Scientist: The surface this minibinder covers on its target, a protein tyrosine phosphatase from Bacteroidota, takes in a strand near the N-terminus, the neighbouring helices and loops, and another strand near the C-terminus.

The target sequence is: MMNILILCTGNSCRSQIAEGFLKNYSCINTKVFSAGIETHGVNPRAIEVMGEVGIDISNHTSNNINEYMDIEFDHIITVCDHASENCPNFPSHSEKHHCNFPDPAKAIGTQEEILNEFRSVRDLISNFSKKFVSEHLQQLSCKNLRKLP

The starting binder is: DKEIEKKIFKVFEDVLKENGVKKSKFQVVKNPNLPEEIKGDGLYMIEEDSVIIKKNGVNIQFIAISPKQRKVLRKIIERLKEIIKQ

Predicted complex (target, then binder):
Amino acid sequence: MMNILILCTGNSCRSQIAEGFLKNYSCINTKVFSAGIETHGVNPRAIEVMGEVGIDISNHTSNNINEYMDIEFDHIITVCDHASENCPNFPSHSEKHHCNFPDPAKAIGTQEEILNEFRSVRDLISNFSKKFVSEHLQQLSCKNLRKLP
Amino acid sequence: DKEIEKKIFKVFEDVLKENGVKKSKFQVVKNPNLPEEIKGDGLYMIEEDSVIIKKNGVNIQFIAISPKQRKVLRKIIERLKEIIKQ
């Protein structure tokens, strides 16, 4: 199983959106994790804008990176500069990736203007996630896939 | 079918609660990218770490984040078998 971590500061918006896209674009042999340096819960606007594109992240959790220190990650993706600078050392050799996205939680304006900022960042993350799957996640053999009686 | 989806998630949540396991110890993927080997309704196990339930157009994958959760995953599987029989 391929293990991927997406790291953000609060694990509420950008990393949750990236987790949603990567889970849906990747094969069934991929484990996709998201975490934060802090935990702020999953932002309802993130859930809403992902629902608009047919991806339900309402069952996602906001998790502290300390919960995953025992996991050997093949890829670690940081989505803000703060997360890249404060990423703890993992015991495994992982390929590190960085793509800084705007923080939609800092948007100011009407409710529609804020939601449009979430949509804009969602679409940036969708494009990044498609490219990441294409470049780094090969179609895995379904070894040990079996139908249970 | 929204009724089957609700039953599946209730099984998952009930088993986690009964075993004192946080939701963060499992990953849930709705409508995962299914390989062509998965064609009919049923339960499909992947590498001892995950199960896909396919029933009446509902496709959900539950993934243990580590081997420590395999016992709980097997308990989820046993209860999901009852939904498949319906």

What kind of evidence do we have?

Colleague: Every structure and binding outcome here is computed, and none is measured. Each round makes replacements in the baseline, the best design so far, and is compared with it.

Scientist: What does the first round, E37H/L43M/Q61E, do?

Colleague: Predicted affinity is lower. In the baseline, binder Leu43 pairs its backbone with target Leu148 and rests against it, Gln61 hydrogen-bonds to the backbone of target Ile28, and Glu37 only grazes the target. The variant has no reliable placement, so contacts cannot tell us which replacement hurts.

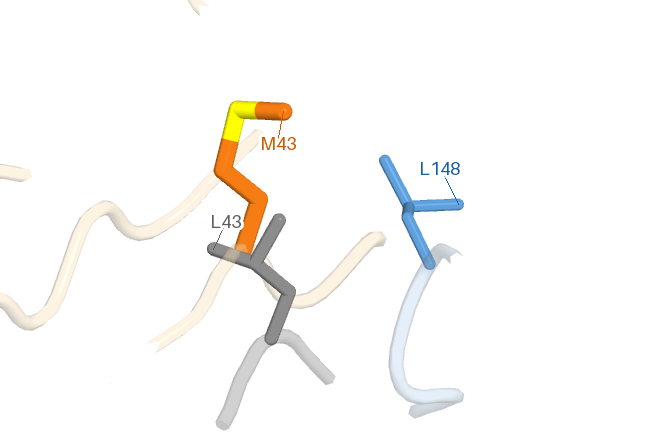
L43M is shown beside target Leu148, with the old side chain gray, the new one orange and the target blue. Throughout, dashed lines are the polar contacts of just the one model drawn; the text goes by what most predictions agree on, which may be fewer bonds.

Scientist: How about M45S?

Colleague: Predicted affinity is about the same, so the baseline stays. Serine keeps the backbone hydrogen bond with target Arg146 and the contact with Leu148. Methionine's packing against Arg146 goes, as does binder Phe9's against target Asn59, apparently at little cost.

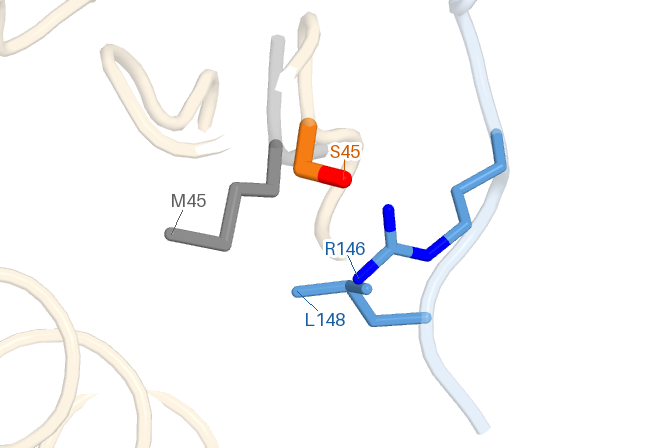
M45S is shown with target Arg146 and Leu148.

Scientist: And Y44Q, next door on the binder's second strand?

Colleague: It is predicted to bind worse. Glutamine still lies against target Leu145 and Lys147 and adds a hydrogen bond to the Lys147 backbone, but binder Asp41 loses its own bond to that lysine. The aromatic ring may support this region better than a flexible polar chain.

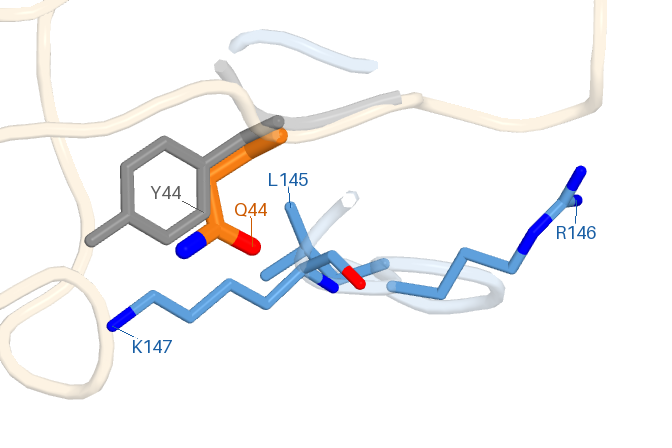
Y44Q appears beside target Leu145, Arg146 and Lys147.

Scientist: What happens with K23L/G42Y?

Colleague: Predicted affinity is far lower, and no dependable complex emerges. Originally, binder Lys23 only brushes target Thr61, and Gly42 brushes target Lys147. A ring could be hard to fit where a strand has glycine, but this round cannot separate the replacements.

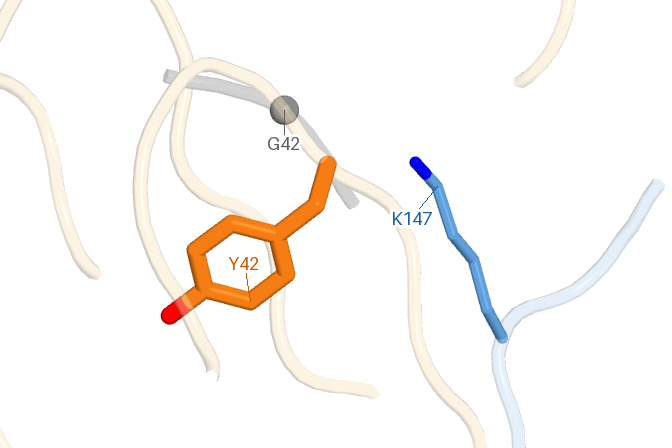
G42Y is drawn with target Lys147.

Scientist: What about D49W alone?

Colleague: That variant is predicted to bind far worse. Asp49, on the binder's third strand, forms a salt bridge with target Lys31. Tryptophan removes the charge and adds bulk, and either change might explain why the binder can no longer be placed with confidence.

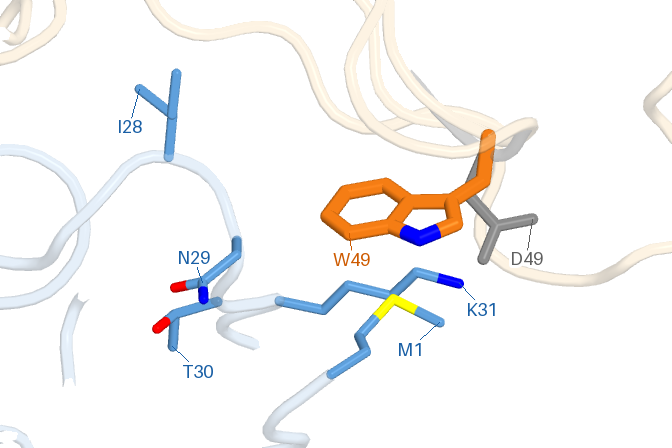
D49W is shown with target Met1 and Ile28 through Lys31.

Scientist: How does S24L fare?

Colleague: Its predicted affinity is lower. Binder Ser24 hydrogen-bonds from a loop to target Glu67, whereas leucine has no hydroxyl and finds no lasting contact. Binder Phe9 also leaves target Asn59, and Ala64 loses its backbone bond to target Lys31. I infer that a hydrogen-bond donor suits this spot.

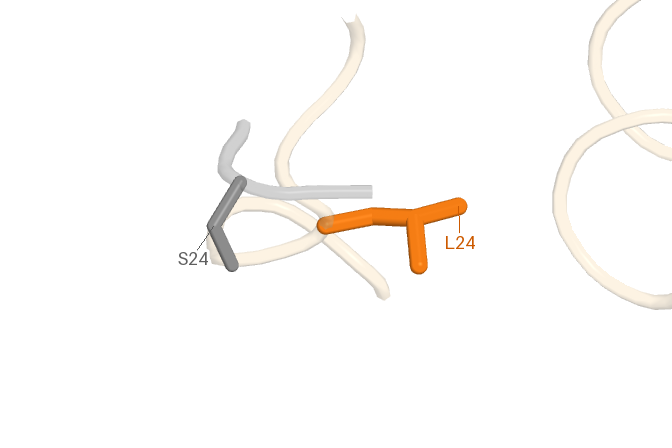
S24L is shown with the old binder laid onto the new pose and no target residue near enough to draw.

Scientist: What comes of D41E/I46L?

Colleague: Predicted affinity is higher, and this becomes the baseline. Binder position 41 keeps its backbone bond to target Lys147. On the second strand, Ile46 touches target Ile28 and Leu145, while Leu46 also reaches Met1, Asn29 and Cys142. Leucine branches farther from the backbone and may fit this largely nonpolar patch better, although neither replacement is tested alone.

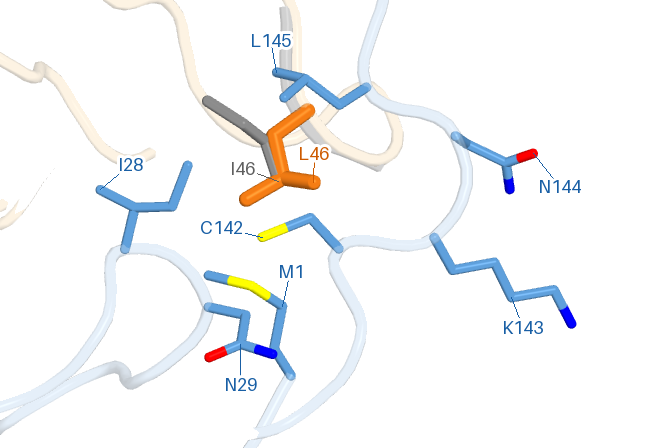
I46L sits among target Met1, Ile28, Asn29, Cys142 and Leu145.

Scientist: From there, what does M45V/L46H/I63F give?

Colleague: Far lower predicted affinity. Binder His46 bonds to the backbone of target Lys143 but gives up Met1 and Cys142. Val45 stops packing against target Arg146, and binder Ile77 leaves target Leu148. Phe63 adds target Met1 and Asn29 to its position's Lys31 contact, which apparently does not compensate.

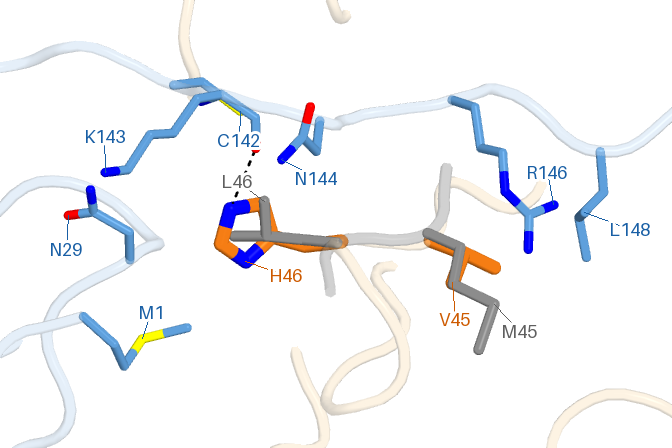
L46H and M45V appear with target Met1, Asn29, Lys143, Arg146 and Leu148.

Scientist: And Q27R/N33T/L43E?

Colleague: The binder is predicted to bind far worse, with no trustworthy pose. In the baseline, its Gln27 lies against target Lys23 and Lys31 and bonds to the Val32 backbone, while Asn33 makes only glancing contact. Arginine might be repelled by those lysines, and glutamate at 43 seems a poor partner for nonpolar target Leu148.

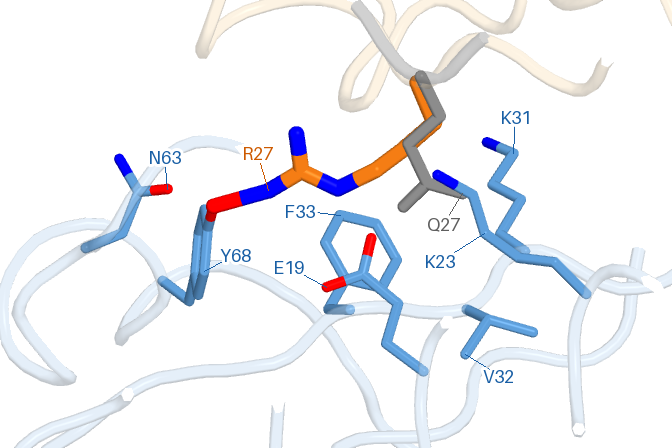
Q27R is shown with target residues including Lys23, Lys31 and Val32.

Scientist: Where does L43E/L46M/D49N land?

Colleague: Predicted affinity is far lower, and the binding geometry is unresolved. This alters both binder leucines that cover the target's Leu148 and Ile28 patches, and removes the charge facing target Lys31. Losing Asp49 could matter, as with D49W, but the blame cannot be divided.

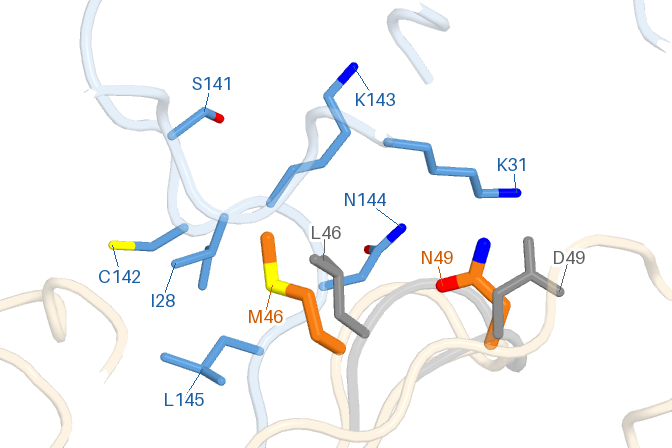
L46M and D49N are drawn with target Ile28, Lys31, Cys142 and Leu145.

Scientist: What does K23L/K68R change?

Colleague: Predicted affinity is essentially unchanged, and the baseline stands. The binder's two lysines only skim target Thr61 and Asp70, and neither new residue holds a contact. Binder Gln27 also stops packing against target Val32. Since K23L is tolerated here, G42Y becomes the likelier cause of the earlier drop.

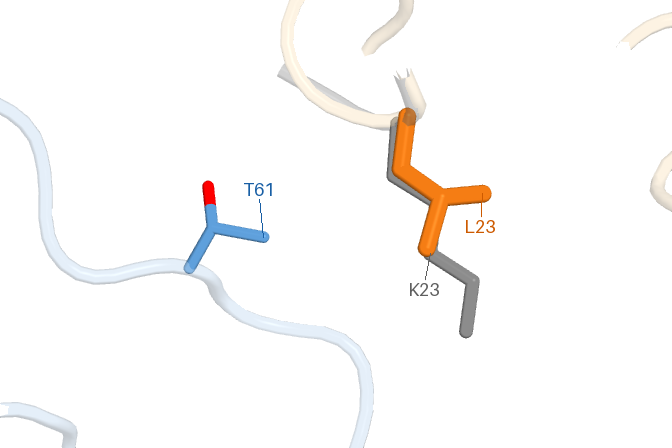
K23L is shown near target Thr61.

Scientist: How about Y44R/L46Q/E47M?

Colleague: That combination is predicted to bind far worse. Binder Gln46 keeps only target Ile28 from leucine's broad patch. Arg44 touches more of the target strand than tyrosine does, but brings positive charge close to Lys147. Position 47 remains marginal, and binder Leu34 takes over from Pro35 against Ile28. Lost packing and repulsion are both plausible causes.

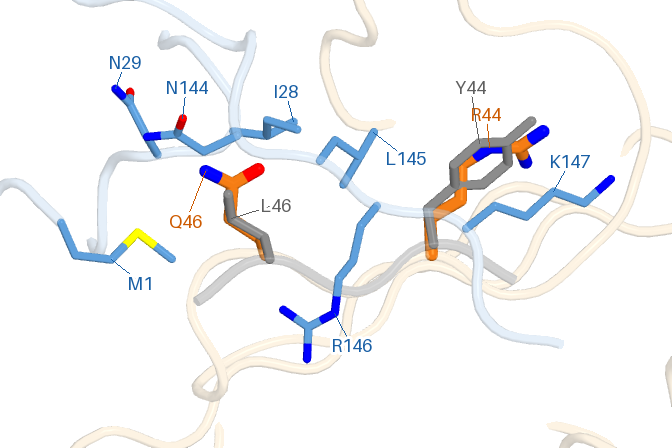
L46Q and Y44R appear with target Met1, Ile28, Leu145 and Lys147.

Scientist: What about S66R?

Colleague: It is predicted to bind better and is carried forward. Ser66, in a binder loop, has no stable partner. Arginine forms a salt bridge with target Asp70, bonds to the Glu67 backbone and leans on Ile71. Its reach and charge seem to suit this acidic patch, outweighing binder Gln27's lost packing against target Val32.

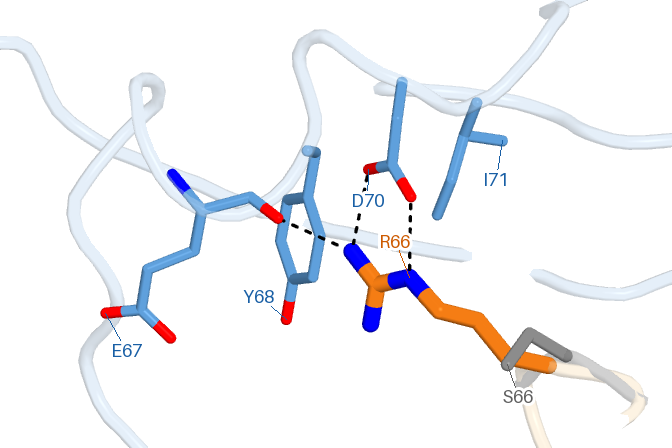
S66R is shown with target Glu67, Tyr68, Asp70 and Ile71.

Scientist: And S24Y/K54R/I65K on top of that?

Colleague: Predicted affinity is higher, so all three enter the baseline. Binder Tyr24 rests on target Thr61 and hydrogen-bonds to Glu67, which serine by now only grazes. Lys65 keeps isoleucine's contact with target Phe33 and adds a salt bridge to Glu19 and a bond to the Val32 backbone, despite sitting near target Lys23. Arg54, like the lysine before it, has no steady partner.

Elsewhere, binder Lys23 meets target Asn59, and Gln27 and Asn33 gain bonds to the target backbone, while binder Lys30 and Ile77 lose target Asp56 and Leu148. The gain cannot be assigned to one replacement.

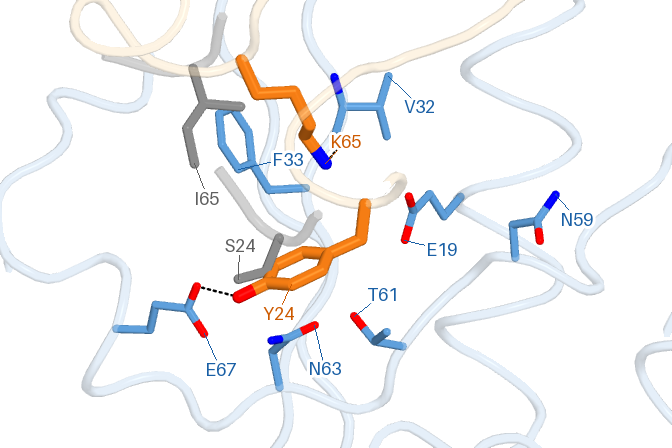
I65K and S24Y are drawn with target Glu19, Val32, Phe33, Thr61 and Glu67.

Scientist: What is the result of L46H/R66I?

Colleague: The pair is predicted to bind worse. Binder Ile66 loses arginine's polar bonds and scarcely reaches target Ile71. His46 again gives up target Met1, though it gains Cys142 and the Lys143 backbone. Binder Lys65 also loses its bridge to target Glu19, so weaker charge pairing may contribute.

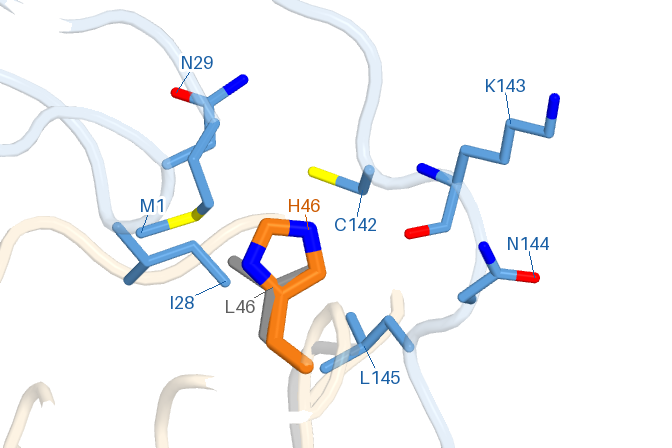
L46H is shown among target Met1, Ile28, Cys142, Lys143 and Leu145.

Scientist: How does K30L/M45W/E47W do?

Colleague: Far lower predicted affinity results. Binder Trp47 still touches target Met1 and Asn144 but lacks Glu47's hydrogen bonds to their backbones. Trp45 keeps methionine's contacts, and position 30 has little to lose. Binder Tyr24 and Val29 also lose interactions with target Glu67 and Lys23, suggesting that the added bulk shifts the binder.

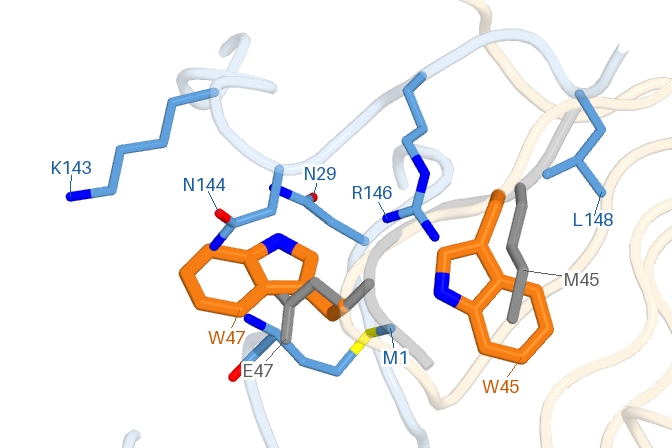
M45W and E47W appear with target Met1, Asn144, Arg146 and Leu148.

Scientist: And Y24L/P32S/Y44F?

Colleague: It is predicted to bind far worse, without a credible docked arrangement. Leucine cannot make binder Tyr24's hydrogen bond to target Glu67, echoing S24L. But binder Pro32, just touching target Ile28, may shape its loop, and Tyr44 loses its hydroxyl beside target Lys147, so the cause stays open.

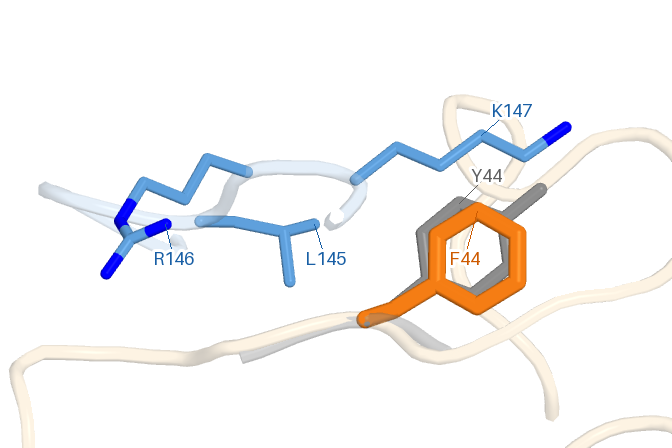
Y44F is shown with target Leu145, Arg146 and Lys147, the variant laid onto the earlier design's pose.

Scientist: What follows from E41D/D49I/K65R?

Colleague: Predicted affinity is far lower, and the pose is uncertain. Binder Asp41 bonds to target Lys147 in the starting design, and Arg65 preserves the charge facing target Glu19. That makes D49I, which cannot form the salt bridge with target Lys31, my main suspect, though it is not isolated.

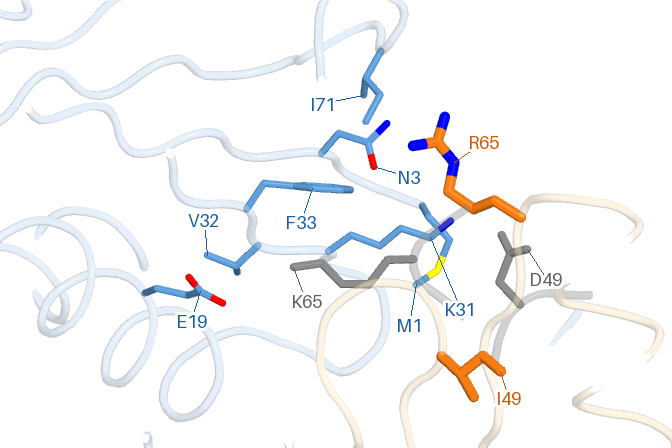
K65R and D49I are shown with target Glu19, Lys31, Val32 and Phe33, the variant laid onto the earlier design's pose.

Scientist: What about E41W/L43K?

Colleague: This variant is predicted to bind far worse and cannot be reliably positioned. In the baseline, binder Glu41 and Leu43 bond through their backbones to target Lys147 and Leu148. A bulky ring in the loop, or a charge where leucine meets leucine, could disturb that pairing.

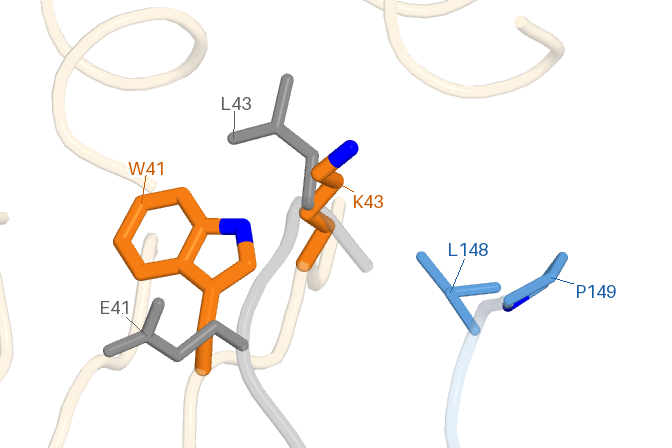
L43K and E41W are drawn with target Leu148 and Pro149.

Scientist: Which design comes out best overall?

Colleague: The one carrying S24Y/D41E/I46L/K54R/I65K/S66R. It is predicted to bind far better than the start, and its interface is modelled with confidence.

Its sequence is: DKEIEKKIFKVFEDVLKENGVKKYKFQVVKNPNLPEEIKGEGLYMLEEDSVIIRKNGVNIQFIAKRPKQRKVLRKIIERLKEIIKQ

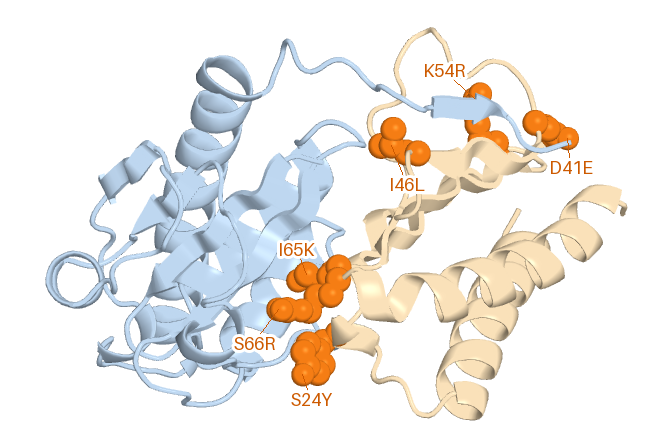
The whole final complex shows the target in pale blue, the binder in pale orange and the side chains that differ from the start as orange spheres.

Scientist: So what does this target want from a binder?

Colleague: The predictions favor backbone pairing from binder positions 43, 45 and 47 to target Leu148, Arg146 and Asn144, supported by side-chain packing. That means leucine at 43, tyrosine at 44 against target Lys147, and leucine at 46 among target Met1, Ile28 and Leu145. Position 45 tolerates a small serine.

They also favor matched polar partners: binder Asp49 for target Lys31, Arg66 for target Asp70, Lys65 for target Glu19, and a hydrogen-bond donor such as Tyr24 for target Glu67. Binder Gln27, Asn33 and Gln61 add bonds to the target backbone. Single replacements support the preferences at 24, 44, 49 and 66, while those at 43, 46 and 65 are inferred from combinations.

The predictions argue against removing the acid at 49 or the donor at 24 and, more tentatively, against charge at 43, polar side chains at 46, and large rings at 42 or 47.